Student: One strand of this site has a phenylalanine flanked by two leucines, a conspicuously hydrophobic stretch. What protein is it on?

Tutor: A DUF3168 domain-containing protein from Heliobacteriaceae, possibly just one domain of it. The structures and binding effects we discuss are all computed, not measured in a laboratory.

Student: The target sequence is: MSITELIAVLKQTAPFTYFANTFPPLAGDCAAVQLTGGGEASLKANISRPALQILIRASDPAVAEKKATDLHQALHGKRNFDVGTTHVIFCAAAQSGPLFLGLDENNRSVYSLNFTLITEEA

The starting nanobody, numbered sequentially along its chain, is: EVQLVESGGGLVQPGGSLRLSCTASGMISSIFTMGWYRQAPGNQRELAATIAKSGRTYYADSVKGRFTISRDKNTVYLQMNSLKPEDTAVYYCHLNLFSRGYGLPLYWGQGTQVTVSS

Folding the sequences together gives this model.
């Protein structure tokens, strides 16, 4: 699956401004989405365990916390959905809730959401 | 593939000082933040201090003015001054990366105990 296809799913799950890999310099309230290969590769054919991180940034601390909480609740335990041609069997959060990372240079609150996906290619 | 090694904890009297260090080794991509979280028995893990790629720092209100976070390359330090009994906790090093296709975006150290007791 591509990060662009994943962002499309995230936009349908929770409306927000999503960017791939990094925060643009001039963007306001937004999310940065990172998709990696995760830990050790599976030897089982067509099964992968990519890691998903979503960094949520907003100037209002309540907005940042609520968006992070809503996304956590919508994604944790989500199963049997598609991202492009990739089938996601299961999505599990790495923590019990969003992880607060502090403030950025413009005093915006930043939260980290981390998930492990179990995926299968068609 | 990335390992975090913490050091510098121990037992200290109230008013004392400790300096924690954490070195990240392995294949390290673009760092977003490094920092220290702490967990006292029976409590949730909480942020103590973070430092961004730019060098900007953030401190929890409970440690402002007493703790100083700094970074030299892949090593993060926490200078803890004027220590109080309520600072007693396991301190965990934290590394958050923009990992572009390799490894995990988030790493934790194994923790180092800080005990402030008279």
């Amino acid at each position: 699956m591509s990060i662009t296809e994943l962002i499309a799913v995230l936009k349908q799950t929770a409306p927000f401004t999503y960017f791939a890999n990094t925060f643009p310099p001039l963007a306001g309230d937004c999310a940065a989405v990172q998709l990696t290969g995760g830990g050790e590769a599976s030897l089982k054919a067509n099964i992968s365990r990519p890691a998903l991180q979503i960094l949520i940034r907003a100037s209002d601390p309540a907005v940042a916390e609520k968006k992070a909480t809503d996304l956590h609740q919508a994604l944790h335990g989500k199963r049997n959905f598609d991202v492009g041609t990739t089938h996601v069997i299961f999505c599990a959060a790495a923590q019990s809730g969003p992880l607060f990372l502090g403030l950025d240079e413009n005093n915006r609150s930043v939260y980290s959401l981390n998930f492990t996906l179990i995926t299968e290619e068609a | 593939e990335v390992q975090l090694v913490e050091s510098g904890g121990g037992l200290v009297q109230p008013g004392g000082s400790l300096r924690l260090s954490c070195t990240a080794s392995g294949m390290i991509s673009s760092i977003f933040t490094m920092g220290w979280y702490r967990q006292a028995p029976g409590n949730q893990r909480e942020l103590a201090a973070t430092i961004a790629k730019s060098g900007r720092t953030y401190y929890a209100d409970s440690v402002k003015g007493r703790f100083t976070i700094s970074r030299d390359k892949n090593t993060v330090y926490l200078q803890m001054n004027s220590l109080k009994p309520e600072d007693t906790a396991v301190y965990y090093c934290h590394l958050n990366l923009f990992s572009r296709g390799y490894g995990l975006p988030l790493y934790w150290g194994q923790g180092t105990q800080v005990t402030v007791s008279s």

Is the interaction likely to be reinforced by P105M/L106M?

Tutor: No, likely badly undermined. In the binder's CDR3, Pro105 packs on target Gln53 and Leu106 on target Asn114. With two flexible methionines there is no reliable pose, perhaps because proline's ring helps shape the loop.

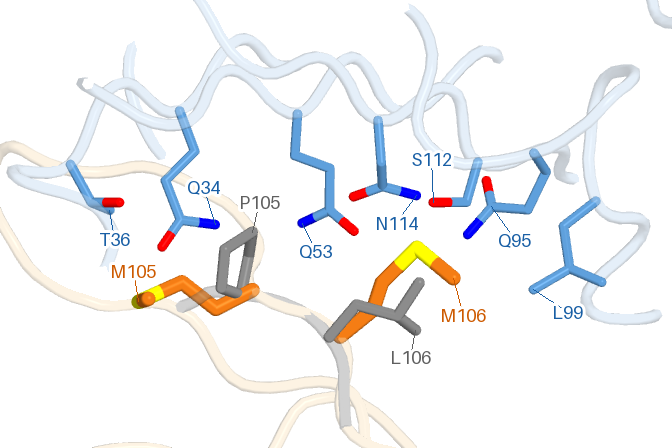
P105M/L106M overlaid on the earlier pose near target Gln53 and Asn114, with old side chains gray, new ones orange and target residues blue. Dashes in these pictures mark polar contacts in a single prediction; the text counts only contacts that most of the models share.

Student: Does F32N/G103P make a better or a worse binder?

Tutor: A far worse one, by prediction. Phe32 in CDR1 rests on the target's Phe23, Leu55, Leu101 and Val110, while the backbone of Gly103 in CDR3 hydrogen-bonds to target Thr36. The mutant has no dependable placement. Asparagine probably suits that oily patch poorly, and proline restricts the backbone.

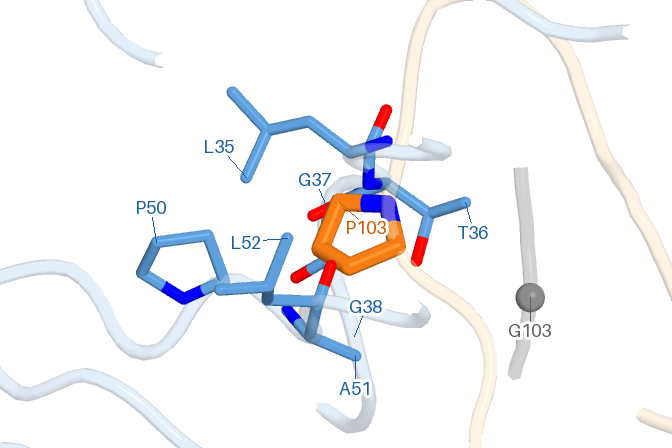
G103P overlaid on the earlier pose beside target Thr36 and Gly38.

Student: How would R100K/P105A change engagement with the target?

Tutor: It is predicted to weaken it greatly, leaving the pose uncertain. Arg100 in CDR3 has no steady contact, and lysine keeps its charge. That makes the loss of Pro105, which lies against target Gln53, the likelier cause, though the two are not separated.

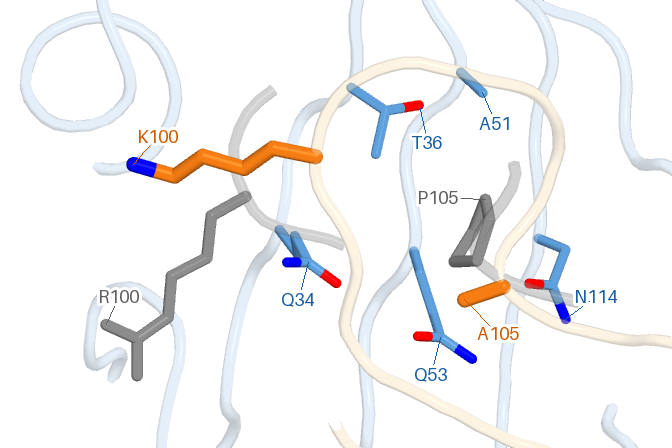
R100K/P105A near target Gln34, Thr36 and Gln53.

Student: Is R100Q/L106F likely to reinforce the interaction?

Tutor: Yes, likely reinforced. The binder's Phe106 keeps leucine's contact with target Asn114 and also reaches Ala94, so a broad ring may cover this spot better. Gln100 only grazes target Gln34 and Thr36, and the binder's Phe98 loses target Thr22. Either mutation could supply the gain, and both carry forward in the best design so far.

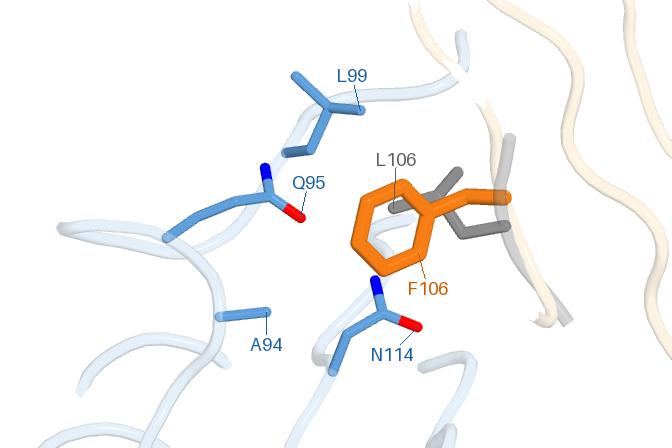
L106F beside target Ala94 and Asn114.

Student: On that background, is F32A/S54N better or worse?

Tutor: Far worse in the predictions, with no trustworthy pose. Alanine removes the ring that covers target Phe23, Leu55, Leu101 and Val110. Ser54 in CDR2 hydrogen-bonds to target Glu105, and the longer asparagine may not reproduce that geometry.

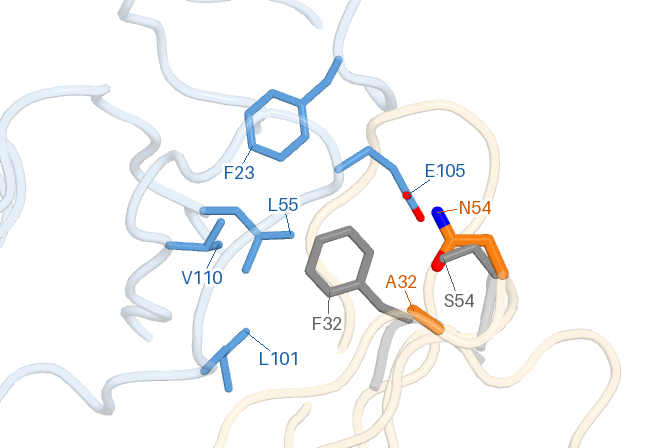
F32A/S54N overlaid on the earlier pose near target Phe23, Leu55 and Glu105.

Student: What does Q100Y/G103R do to engagement?

Tutor: It weakens predicted engagement. Tyr100 skims target Gln34 and Thr36 just as glutamine does. Gly103 by now only brushes target Thr36 and Gly38, and arginine brushes just Thr36. The binder's Arg56 and Leu97 even gain hydrogen bonds, so the contacts do not explain the decline.

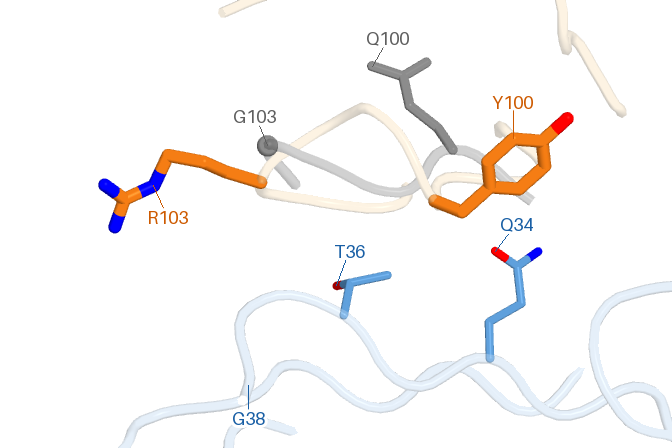
Q100Y/G103R near target Gln34, Thr36 and Gly38.

Student: Would Y58V/F98S reinforce the interaction?

Tutor: No, it is likely to be severely undermined. Tyr58 in CDR2 lies across target Phe100, Gly102 and Leu103. Phe98 in CDR3 nestles among target Asn21, Ala32, Val33, Gln34, Gln53 and Leu55. The small replacements presumably leave both surfaces uncovered, and no convincing pose emerges.

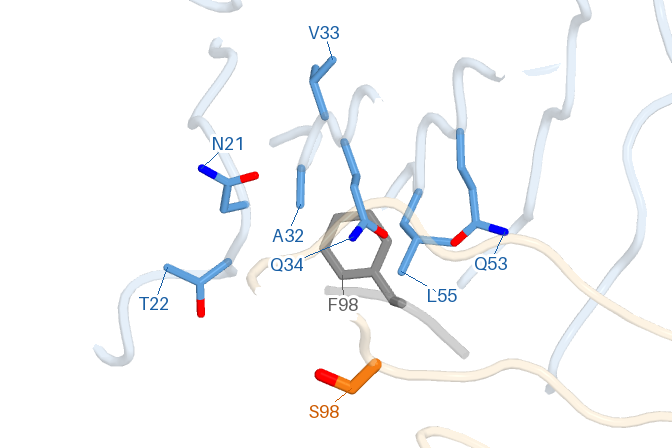
F98S overlaid on the earlier pose near target Ala32, Val33 and Leu55.

Student: Does T50L/F98H give a better or a worse binder?

Tutor: A much worse one is predicted, without a settled pose. Thr50 in CDR2 both packs on target Leu101 and hydrogen-bonds to its backbone, and leucine has no hydroxyl for that bond. Histidine keeps a ring at binder position 98, but a smaller, more polar one, which may suit target Ala32 and Leu55 less well.

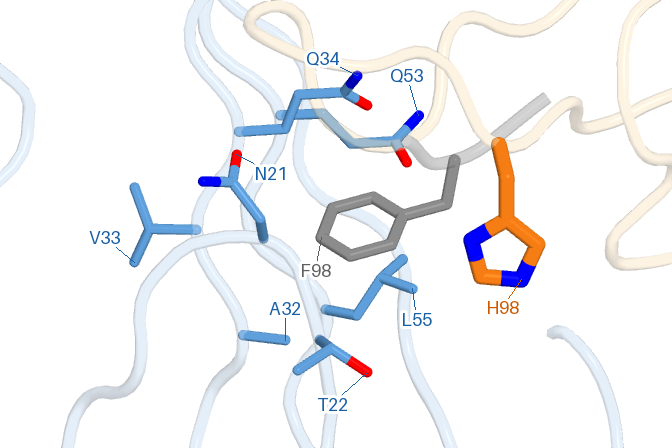
F98H overlaid on the earlier pose near target Ala32, Gln34 and Leu55.

Student: How would S99G/G101S change engagement?

Tutor: It is predicted to strengthen it greatly. In CDR3, Gly99 keeps serine's backbone hydrogen bond to target Gln34. Position 101 stays at the margin, grazing target Gln34 and Thr36 instead of Thr36 and Gly37. Such small contact changes do not explain the gain; perhaps moving the glycine lets the loop bend more comfortably. Both mutations join R100Q/L106F in the best design so far.

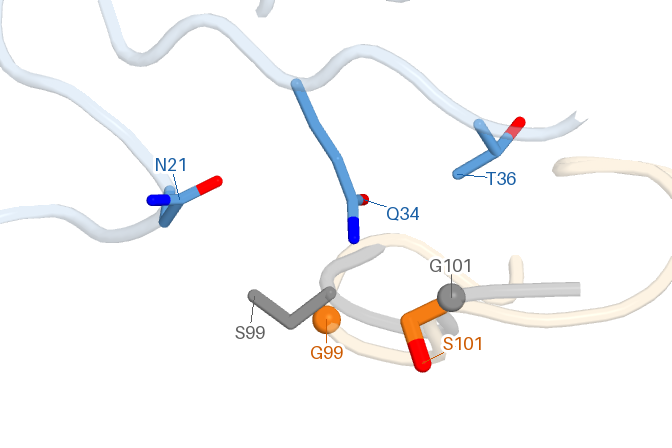
S99G/G101S near target Asn21, Gln34 and Thr36.

Student: Is F98W/G99R likely to reinforce that design's interaction?

Tutor: No, likely undermined. The binder's Trp98 gains target Thr22 but gives up Val33, Gln34 and Gln53, suggesting that the larger ring sits differently. Arg99 keeps the backbone bond to target Gln34 and adds packing on Asn21. The binder's Asn96 and Gly103 gain hydrogen bonds, while its Pro105 loses contact with target Ala51.

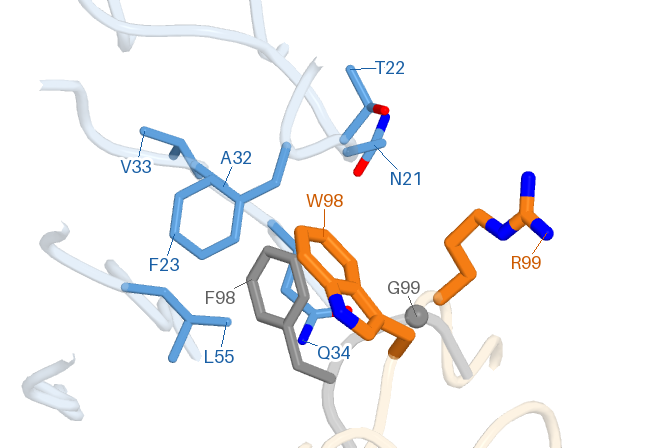
F98W/G99R near target Asn21, Thr22 and Gln34.

Student: Is Y58I/H94F a better or a worse binder?

Tutor: Far worse, as modelled. Ile58 still touches target Gly102 and Leu103 but misses Phe100, which tyrosine's ring reaches. In CDR3, His94 packs on target Leu99, whereas Phe94 turns to Leu101. The binder's Thr33 and Asn96 also move onto that leucine as Leu47 leaves it, and Ser54 and Arg56 lose target Glu105. Hydrophobicity alone seems not to preserve the fit.

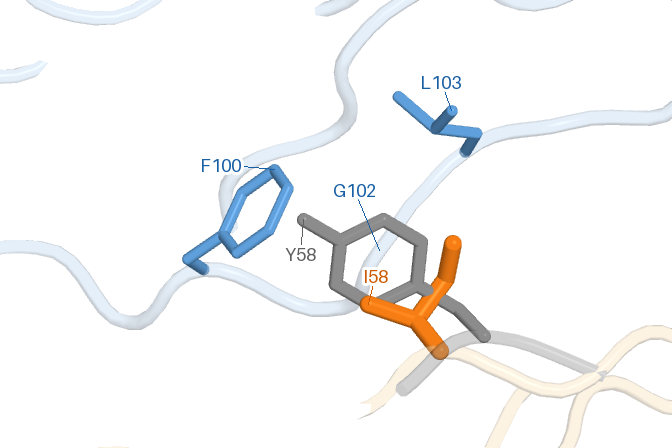
Y58I beside target Phe100, Gly102 and Leu103.

Student: What happens to engagement with Y58K/P105F?

Tutor: Predicted engagement falls sharply, and the binder has no reliable placement. Lysine puts a charged, flexible chain where Tyr58 covers target Phe100 and Leu103. Phenylalanine replaces the compact Pro105 against target Ala51 and Gln53, and cannot restrain the backbone as proline does.

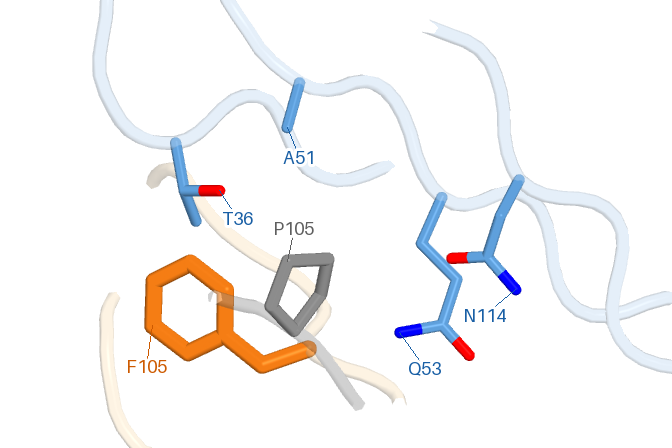
P105F overlaid on the earlier pose near target Ala51 and Gln53.

Student: Is the interaction likely to be reinforced by F98Q/P105Y?

Tutor: No, likely undermined. The binder's Gln98 hydrogen-bonds to the backbone of target Asn21 and packs on Gln34, but abandons Ala32, Val33, Gln53 and Leu55. Tyr105 keeps proline's partners, adds target Gln34, Leu35 and Thr36, and hydrogen-bonds to the backbone of the last two. So a large residue can fit there, yet its gains apparently fail to offset the losses, which include hydrogen bonds from the binder's Ser54 and Gln100.

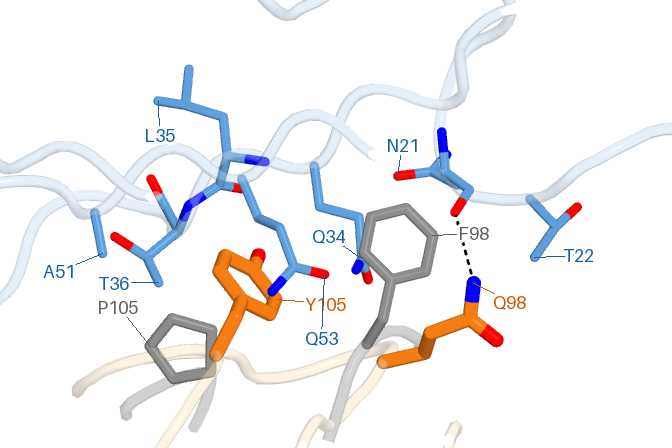
F98Q/P105Y near target Asn21, Gln34, Leu35 and Thr36.

Student: Does L97Y/S101D make a better or a worse binder?

Tutor: A worse one, by prediction. Leu97 in CDR3 hardly meets target Gln34, while Tyr97 makes a backbone hydrogen bond to target Gln53. Asp101 remains peripheral, near target Thr36 and Gly37. The contacts offer no clear reason for the drop.

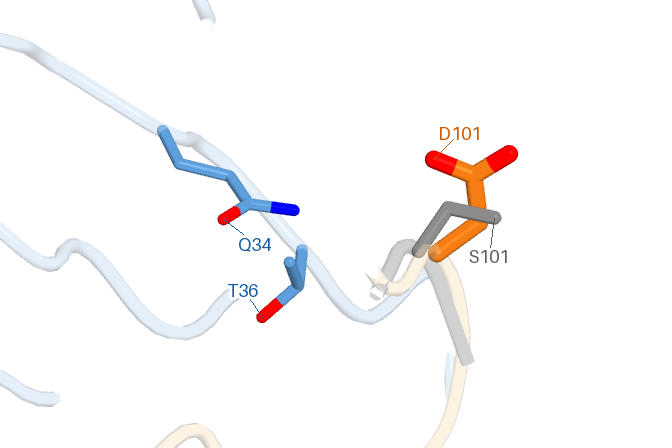
S101D near target Gln34 and Thr36.

Student: How would R56Y/Y58R change engagement?

Tutor: It is expected to weaken it greatly, with no credible pose. Arg56 in CDR2 packs on target Glu105 and hydrogen-bonds to Asn107. The swap removes its positive charge from beside that acidic residue and puts one by the hydrophobic Phe100 and Leu103, probably a poor match at both places.

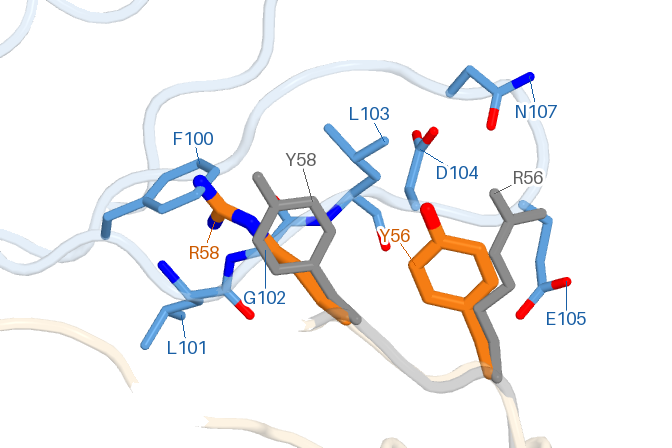
R56Y/Y58R overlaid on the earlier pose near target Phe100, Glu105 and Asn107.

Student: Would N96T/P105R reinforce the interaction?

Tutor: No, likely heavily undermined, and the pose becomes uncertain. Both original CDR3 residues meet target Gln53, Asn96 through a hydrogen bond and Pro105 through packing. Threonine may be too short for the bond, and arginine gives up proline's rigidity.

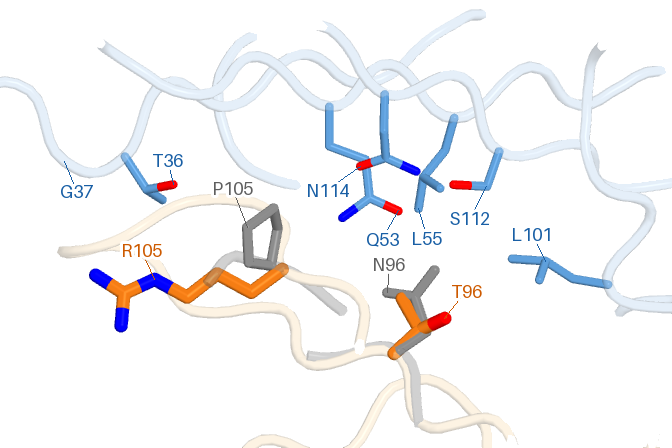
N96T/P105R overlaid on the earlier pose near target Gln53, Ser112 and Asn114.

Student: Is T50I/S101K better or worse?

Tutor: Worse, in the predictions. The binder's Ile50 still packs on target Leu101 but loses the hydrogen bond to its backbone, which suggests that threonine's hydroxyl matters. Lys101 merely skims target Thr36 and Gly37. Elsewhere, the binder's Leu47 loses target Leu101, and Ser54 its bond to target Glu105.

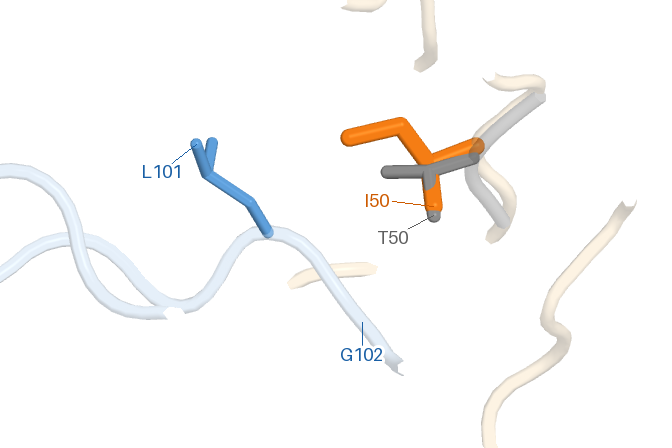
T50I beside target Leu101 and Gly102.

Student: What does F32D/Y58V do to engagement?

Tutor: It greatly weakens predicted engagement, leaving no dependable pose. Aspartate brings a charge to the patch of target Phe23, Leu55 and Leu101 that Phe32 covers, and burying a charge is costly. Valine is probably too short to span target Phe100 to Leu103 as Tyr58 does.

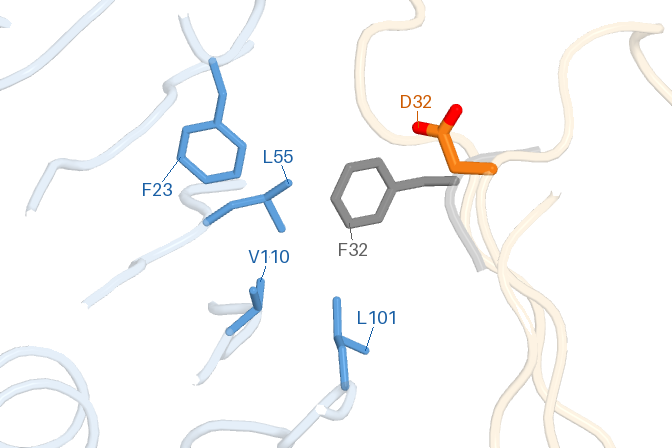
F32D overlaid on the earlier pose near target Phe23, Leu55 and Leu101.

Student: Is T50P/Y58R likely to reinforce the interaction?

Tutor: No, likely badly undermined, with no convincing placement. Proline lacks the hydroxyl that Thr50 offers to the backbone of target Leu101, and may distort the binder's own strand. Arginine again displaces the aromatic ring lying on target Phe100.

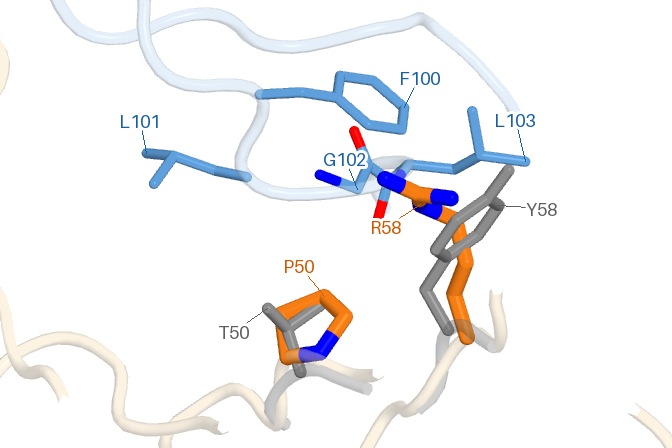
T50P/Y58R overlaid on the earlier pose near target Phe100, Leu101 and Leu103.

Student: Which design comes out best overall?

Tutor: The one carrying S99G/R100Q/G101S/L106F. It is predicted to bind far better than the start, and its modelled interface is confident. Its sequence is: EVQLVESGGGLVQPGGSLRLSCTASGMISSIFTMGWYRQAPGNQRELAATIAKSGRTYYADSVKGRFTISRDKNTVYLQMNSLKPEDTAVYYCHLNLFGQSYGLPFYWGQGTQVTVSS

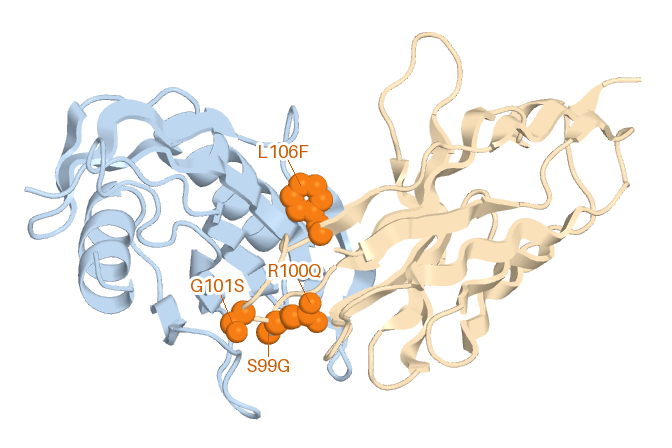
The whole final complex, with the target pale blue, the binder pale orange and side chains that differ from the start as orange spheres.

Student: What does this target want from a binder?

Tutor: Every mutant changes two residues, so single positions are judged by inference. The predictions favor covering the target's strand from Leu99 to Leu103 with the binder's Tyr58 and His94, together with framework residues Tyr37, Leu47 and Trp108. Tyr37 and Thr50 also supply hydroxyls for that strand's backbone. They favor phenylalanine at binder positions 32 and 98, both meeting target Leu55, and at 106, against target Ala94 and Asn114.

Among the polar contacts, they favor keeping the binder's Ser54 and Arg56 by target Glu105 and Asn107, and Asn96 by target Gln53. In CDR3, the preferred combination is Gly99 and Gln100, whose backbones bond to target Gln34, with a small Ser101 and proline at 105.

They disfavor small, polar or charged substitutes for the binder's aromatic residues at 32, 58 and 98, as well as losing the hydroxyl at 50. Mutants with bulky or charged additions at 99 to 103 also fare worse than the design they come from, even when they gain contacts.